User: A lone methionine sits among the strands of this site, on a target listed as muscle M-line assembly protein unc-89.

The target sequence is MRLLAVVSKLTGVSTTVESSAVTLNAPSIVKLSVARDEISQLTRINQDLMVTLHSGETITIKNFYVTNDLGASQLVWRKAMARYGG

The starting nanobody is QVQLVESGGGSVQAGGSLRLSCAASGRTFSLGAMAWFRQAPGKERENVAVIILPVNKTYYAESVKGRFTISRDNAKNTVYLQMNSLKPEDTAVYYCAAASGRGTIDVSIDGLKYWGQGTQVTVSS

Predicted complex (target, then binder):
Amino acid sequence: MRLLAVVSKLTGVSTTVESSAVTLNAPSIVKLSVARDEISQLTRINQDLMVTLHSGETITIKNFYVTNDLGASQLVWRKAMARYGG
Amino acid sequence: QVQLVESGGGSVQAGGSLRLSCAASGRTFSLGAMAWFRQAPGKERENVAVIILPVNKTYYAESVKGRFTISRDNAKNTVYLQMNSLKPEDTAVYYCAAASGRGTIDVSIDGLKYWGQGTQVTVSS
């Protein structure tokens, strides 16, 4: 299982998720426990983002591309100042 | 650089099964995703299933989940769509599509670079 931190842009609450999948209920900042160079591919499918690691593991972030008045979700990895998304 | 050829389409009664094939040729080693789309008359083309390469992770549209299975024959650069429990609403032209693994792949009509010519599937009630 992979550790993720999800910070909701709606509430500001940070939730730790120990799963290879998470469903967002609002635009959020999703923090991965891996560095950028561990990510081999980012794949958008409909409103979802799949993160593929060089290890072959995948992390699914459902509703990542859903936007509203709070904006868009963002993907952040272990190194500060790095992000993916709007 | 990549050519895709679909086969396996045809007519079947509701409840039946079909298996579609998509043979890829050319510079296939760089592919990061392959997908099946379908388009019914008068409707927009829609994603049915995705396989992310080389890890073979799969994704399905809700309307086909549990009935369709996408798979890959690594030795033949061929992707399959096994379609079970077919319904009349599955009637469509089915297209195979692919994209290279560079950067972010968007599995959509605009994001996928390589497309086959399509194969007709007709499901009668």

What does T104F do?

Reply: All structures and binding changes here are computed from predicted interfaces, not measured. T104F is predicted to be advantageous and is kept. In the binder's CDR3, Thr104 rests against target Leu42 and Tyr84, hydrogen bonding to the latter. Phenylalanine lies against Leu42 and Arg44 instead, where its ring probably covers more nonpolar surface.

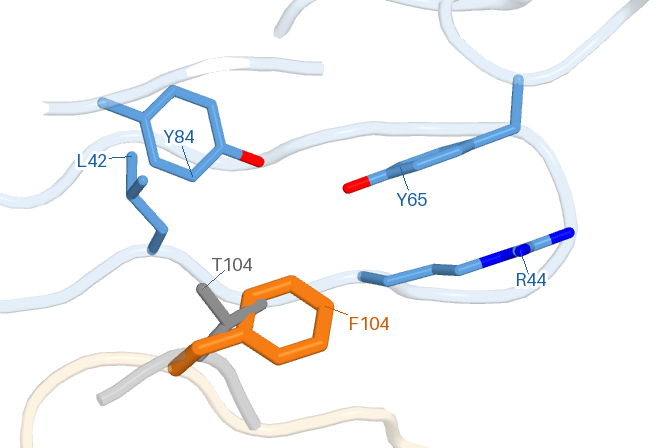
T104F is shown near target Leu42, Arg44 and Tyr84, with the old side chain gray, the new orange and target residues blue. These views use one predicted model apiece and draw its polar contacts as dashes; the text goes by what most predictions agree on, which may be fewer bonds.

User: Building each candidate on the best design so far, what about K57A with I105V?

Reply: The pair is predicted to be tolerated, without gain, and is not kept. Binder residue 57 nearly loses touch with target Thr58. Binder Val105 lets go of target Thr43 but retains the backbone hydrogen bonds to Leu42 and Arg44, which may matter more.

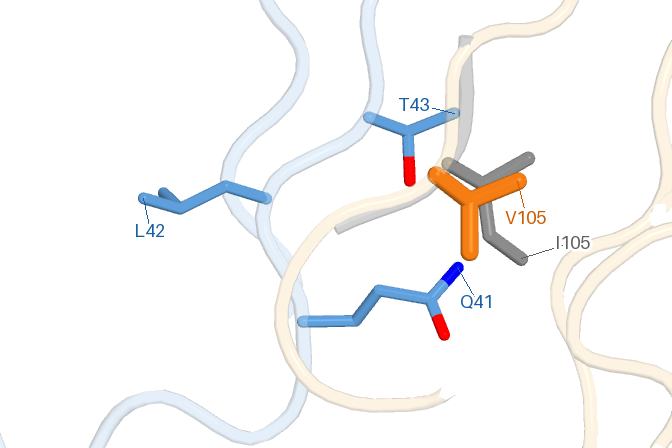
I105V is shown with target Gln41, Leu42 and Thr43.

User: And F29S with A33V?

Reply: The modelled interaction gets stronger, and both CDR1 mutations carry forward. Binder residue 29 has no steady contact either way, Val33 only grazes target Gln41 and Thr43, and binder Ile105 loses its Thr43 contact. These contacts do not explain the gain.

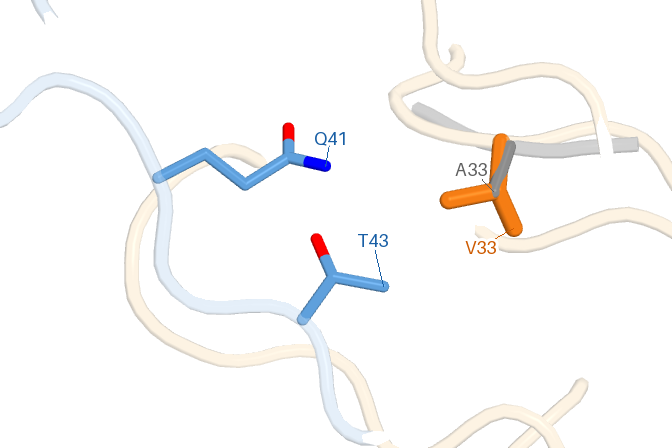
A33V is shown with target Gln41 and Thr43.

User: What does S100R do?

Reply: It leaves the modelled interaction about the same, so serine stays. Neither side chain at this CDR3 position steadily reaches the target.

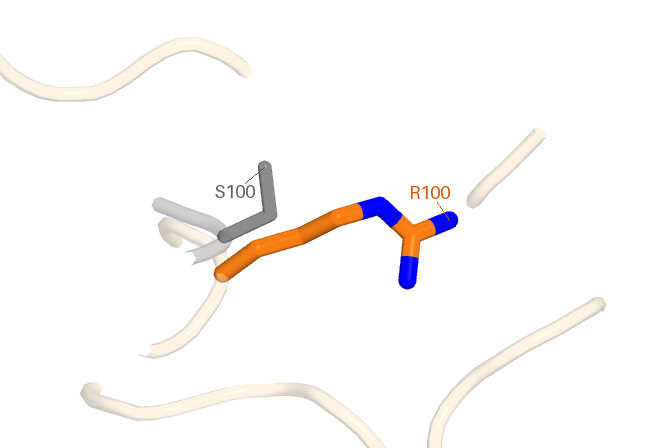
S100R is shown with no target residue close enough to draw.

User: How about I52V with V55R?

Reply: This CDR2 pair is predicted to be damaging and is dropped. The shorter Val52 keeps target Met50 but loses Thr43, while binder Arg55 keeps target Gly56 but loses Thr52. Hydrogen bonds to target Gln41 and Asn46 also go, and a new backbone bond to Ser40 apparently cannot compensate.

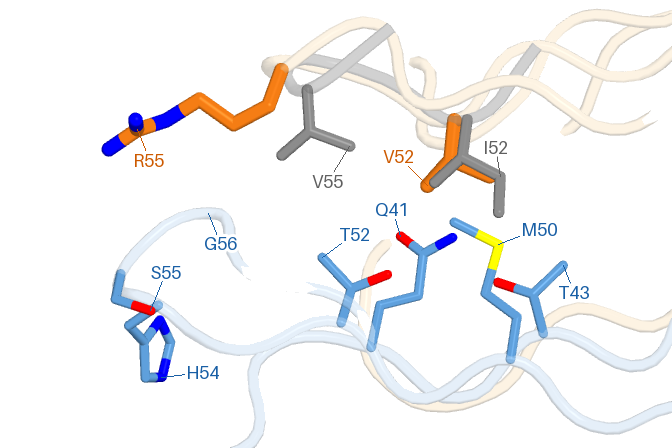
I52V and V55R are shown with target Thr43, Met50, Thr52 and Gly56.

User: What about V50I with I105L?

Reply: The modelled interaction gets much weaker, so neither is kept. Both positions retain their partners, yet binder Gly32 and Tyr59 lose hydrogen bonds, and binder Val107 comes off target Ile45. The altered side chain shapes may disturb how the surfaces fit.

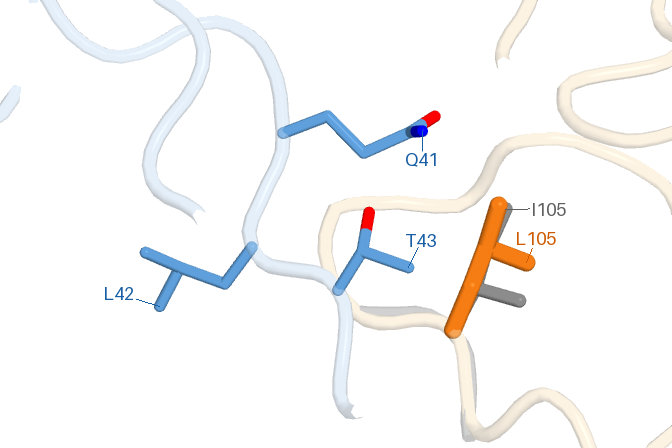
I105L is shown with target Gln41, Leu42 and Thr43.

User: And I52V with L53F?

Reply: This candidate is predicted to be damaging and is set aside. Binder Val52 again loses target Thr43, binder Phe53 lacks leucine's faint contact with target Gln41, and binder Val55 leaves target Thr52. Looser CDR2 packing is a possible cause, though neither mutation is isolated.

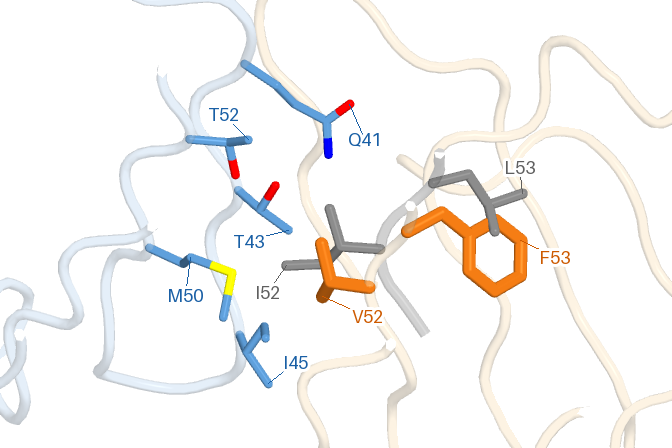
I52V and L53F are shown with target Gln41, Thr43, Met50 and Thr52.

User: What happens with D106M?

Reply: It is predicted to be tolerated, with no gain, so aspartate stays. Both side chains lean on target Arg44, suggesting that a negative charge is not essential here.

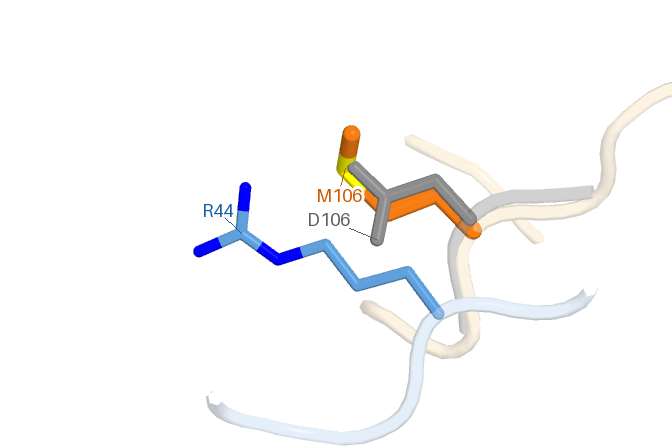
D106M is shown with target Arg44.

User: How does G103L with K113D fare?

Reply: The modelled interaction gets stronger, and both join the best design so far. Binder Leu103 keeps glycine's backbone bond to target Leu42 and adds nonpolar contact with it, while binder Tyr59 gains contact with target Asp48. Binder residue 113 has no steady contact. The added packing may help, but the credit belongs to the pair.

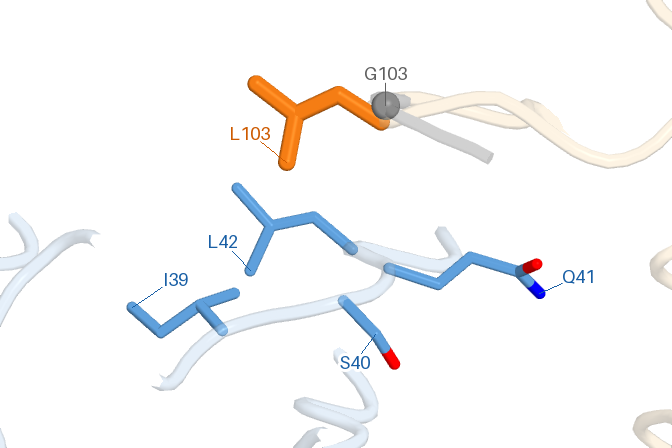
G103L is shown with target Ile39, Ser40, Gln41 and Leu42.

User: What about V55Y with F104S?

Reply: Together they are predicted to be damaging and are dropped. Binder Tyr55 trades target Thr52 for Ser55 and a hydrogen bond to the His54 backbone. Binder Ser104 loses target Arg44 and hardly reaches Leu42, and binder Tyr59 leaves target Met50. Lost nonpolar contact probably outweighs the new bond.

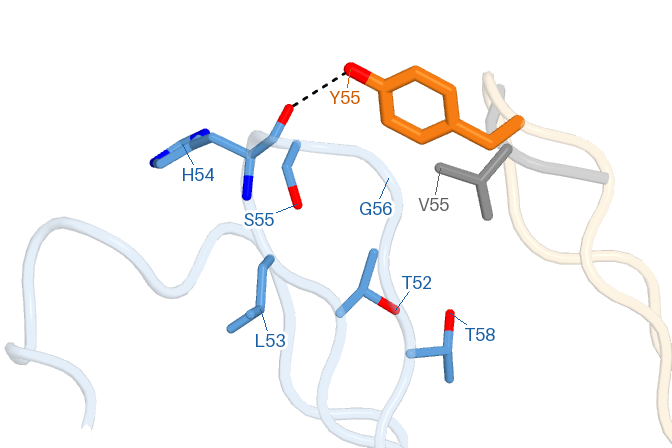
V55Y is shown with target Thr52, His54, Ser55 and Gly56.

User: And G32Q with R102L?

Reply: The modelled interaction gets far weaker, and neither is retained. Binder Gly32 bonds through its backbone to target Gln41, whereas glutamine only brushes it. Binder residue 102 is peripheral either way, and Tyr59 loses its packing against target Asp48. The missing backbone bond is a plausible cause, but R102L could contribute.

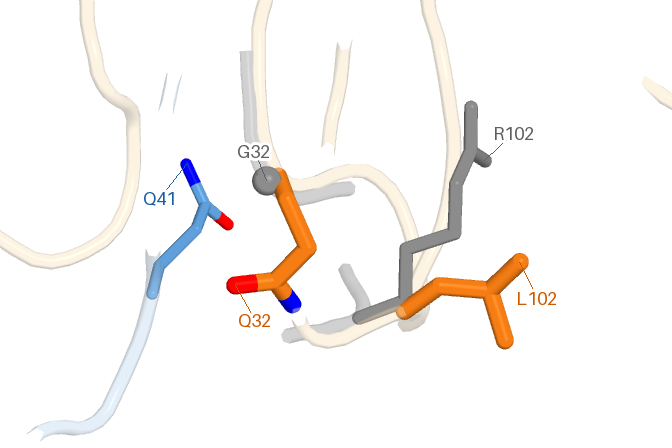
G32Q and R102L are shown with target Gln41.

User: What do Y59D and I105R do?

Reply: They are predicted to be severely damaging and are discarded. Binder Tyr59 covers target Ile45, Asp48 and Met50, and by now hydrogen bonds to Asp48. Aspartate packs only against Ile45 and brings a negative charge near Asp48, probably repelling it. Binder Arg105 keeps its backbone bonds but loses target Gln41, and several other contacts disappear.

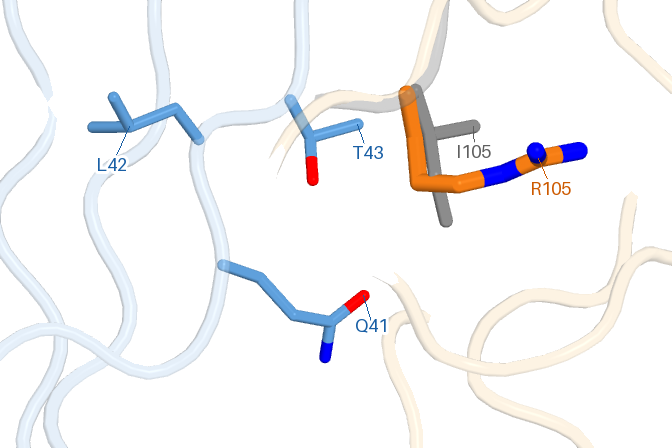
I105R is shown with target Gln41, Leu42 and Thr43.

User: How about G32S with Y59F?

Reply: The modelled interaction gets weaker, so both are dropped. Binder Ser32 still hydrogen bonds to target Gln41, replacing glycine's backbone bond. Binder Phe59 touches target Ile45, Met50 and Thr60 but has no hydroxyl for Asp48. Binder Val55 also loses target Thr52. Either mutation could be responsible.

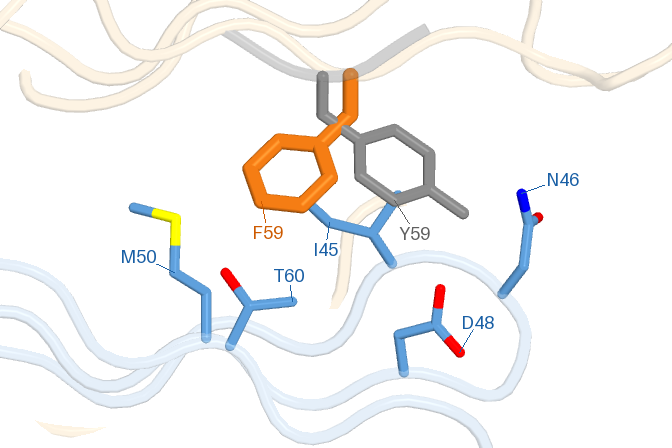
Y59F is shown with target Ile45, Asp48, Met50 and Thr60.

User: And Y59R with G101D?

Reply: This candidate is predicted to be tolerated, but does not replace the best design so far. Binder Arg59 loses target Asp48 and nears the similarly charged Lys62, yet still lies against Ile45 and Met50. Its long chain may stand in for the ring. Binder residue 101 only skims target Gln41 either way.

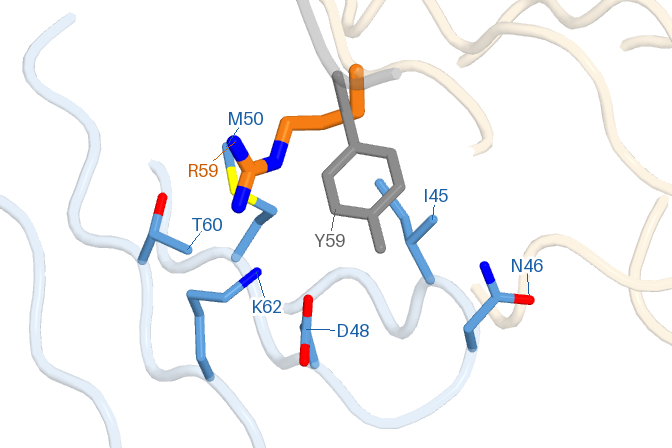
Y59R is shown with target Ile45, Asp48, Met50 and Lys62.

User: What about I52V with L103S?

Reply: The modelled interaction is about unchanged, and neither is adopted. Binder Val52 loses target Thr43, binder Ser103 keeps only its backbone bond to target Leu42, and binder Tyr59 leaves target Met50. The contacts do not explain why this costs so little, but I52V evidently need not spoil a candidate.

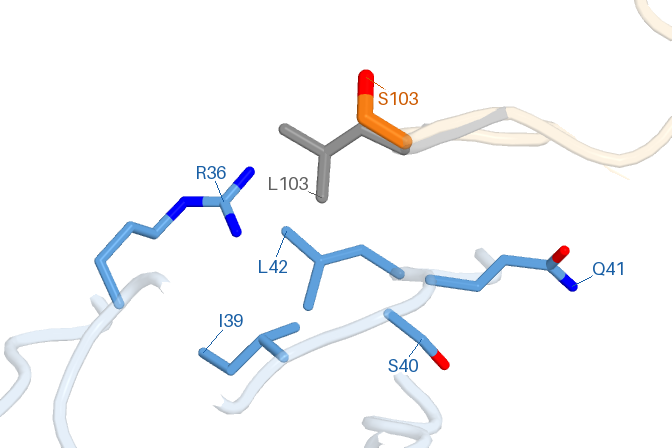
L103S is shown with target Ile39, Ser40, Gln41 and Leu42.

User: How does V50I with R102H fare?

Reply: The pair is predicted to be damaging and is left out. Binder Ile50 still meets target Ile45, and binder His102 remains at the fringe of target Ser40 and Gln41, but binder Tyr59 no longer packs against target Asp48. Both candidates containing V50I suffer, hinting that the extra carbon crowds this spot.

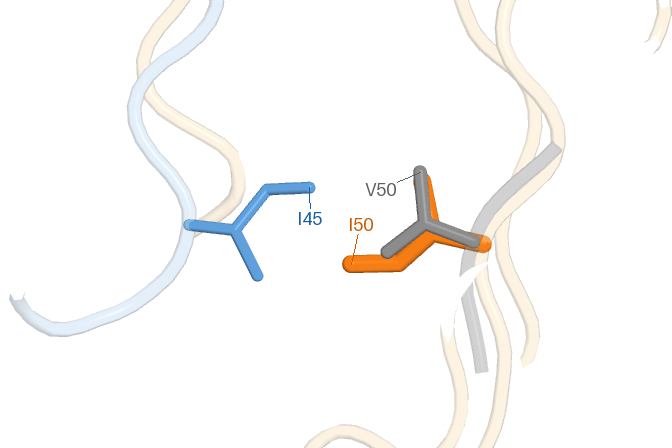
V50I is shown with target Ile45.

User: What does G101S do?

Reply: The modelled interaction holds steady, and glycine stays. Either residue scarcely reaches target Gln41. Binder Leu103 stops packing against target Leu42, again suggesting that this contact is dispensable.

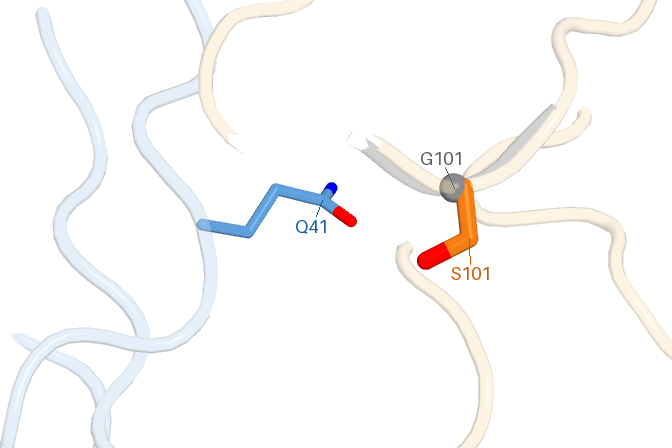
G101S is shown with target Gln41.

User: And V107D?

Reply: It is predicted to be severely damaging and is rejected. Binder Val107 pairs its backbone with target Arg44 and rests against Ile45. With aspartate, the binder cannot be placed reliably, so its contacts are unknown. Putting a charge against nonpolar Ile45 is probably costly.

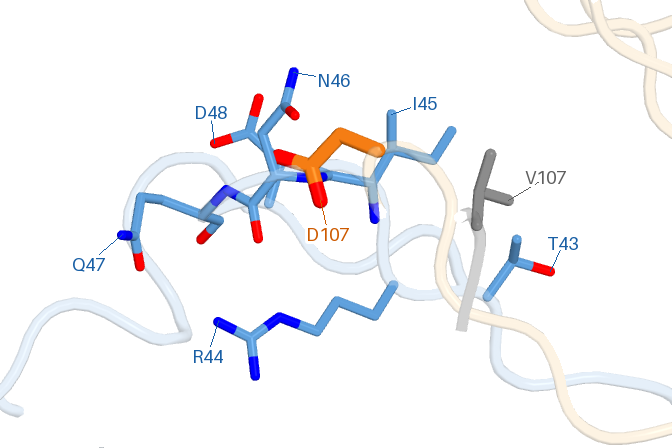
V107D is laid onto the earlier design's pose, near target Arg44, Ile45 and Asp48.

User: Which design is best overall?

Reply: It carries F29S, A33V, G103L, T104F and K113D, and its modelled interaction is far stronger than the starting nanobody's.

Its sequence is QVQLVESGGGSVQAGGSLRLSCAASGRTSSLGVMAWFRQAPGKERENVAVIILPVNKTYYAESVKGRFTISRDNAKNTVYLQMNSLKPEDTAVYYCAAASGRLFIDVSIDGLDYWGQGTQVTVSS

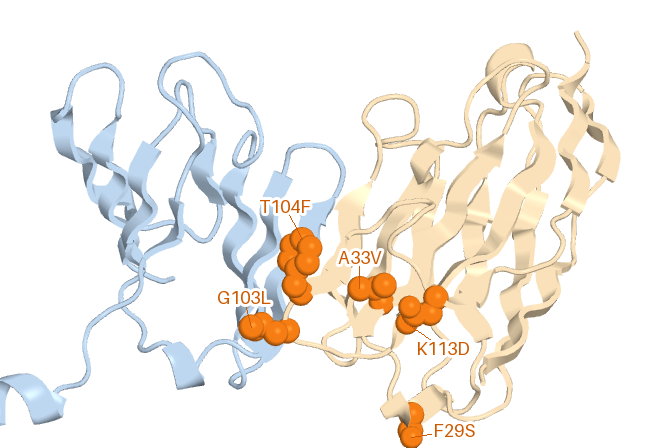
The whole final complex is shown with the target pale blue, the binder pale orange and side chains that differ from the start as orange spheres.

User: What does this target want from a binder?

Reply: The predictions favor a CDR3 whose backbone, at positions 103, 105 and 107, bonds to the target strand at Leu42 and Arg44. On the binder they favor phenylalanine at 104, the only gain isolated to one mutation, along with isoleucine or valine at 105 and nonpolar valine at 107.

In CDR2, they favor compact nonpolar residues: Val50 against target Ile45, Ile52 against target Thr43 and Met50, and Val55 against target Thr52 and Gly56. Binder position 59 suits tyrosine, or possibly arginine, spanning target Ile45 and Met50. In CDR1, Gly32 is favored, offering its backbone to target Gln41. Binder positions 100, 101 and 106 appear more forgiving.

The predictions disfavor aspartate near target Ile45 and Asp48. Less certainly, since the evidence comes from paired mutations, they also disfavor larger side chains at binder positions 32, 50 and 55, serine at 104, and leucine or arginine at 105.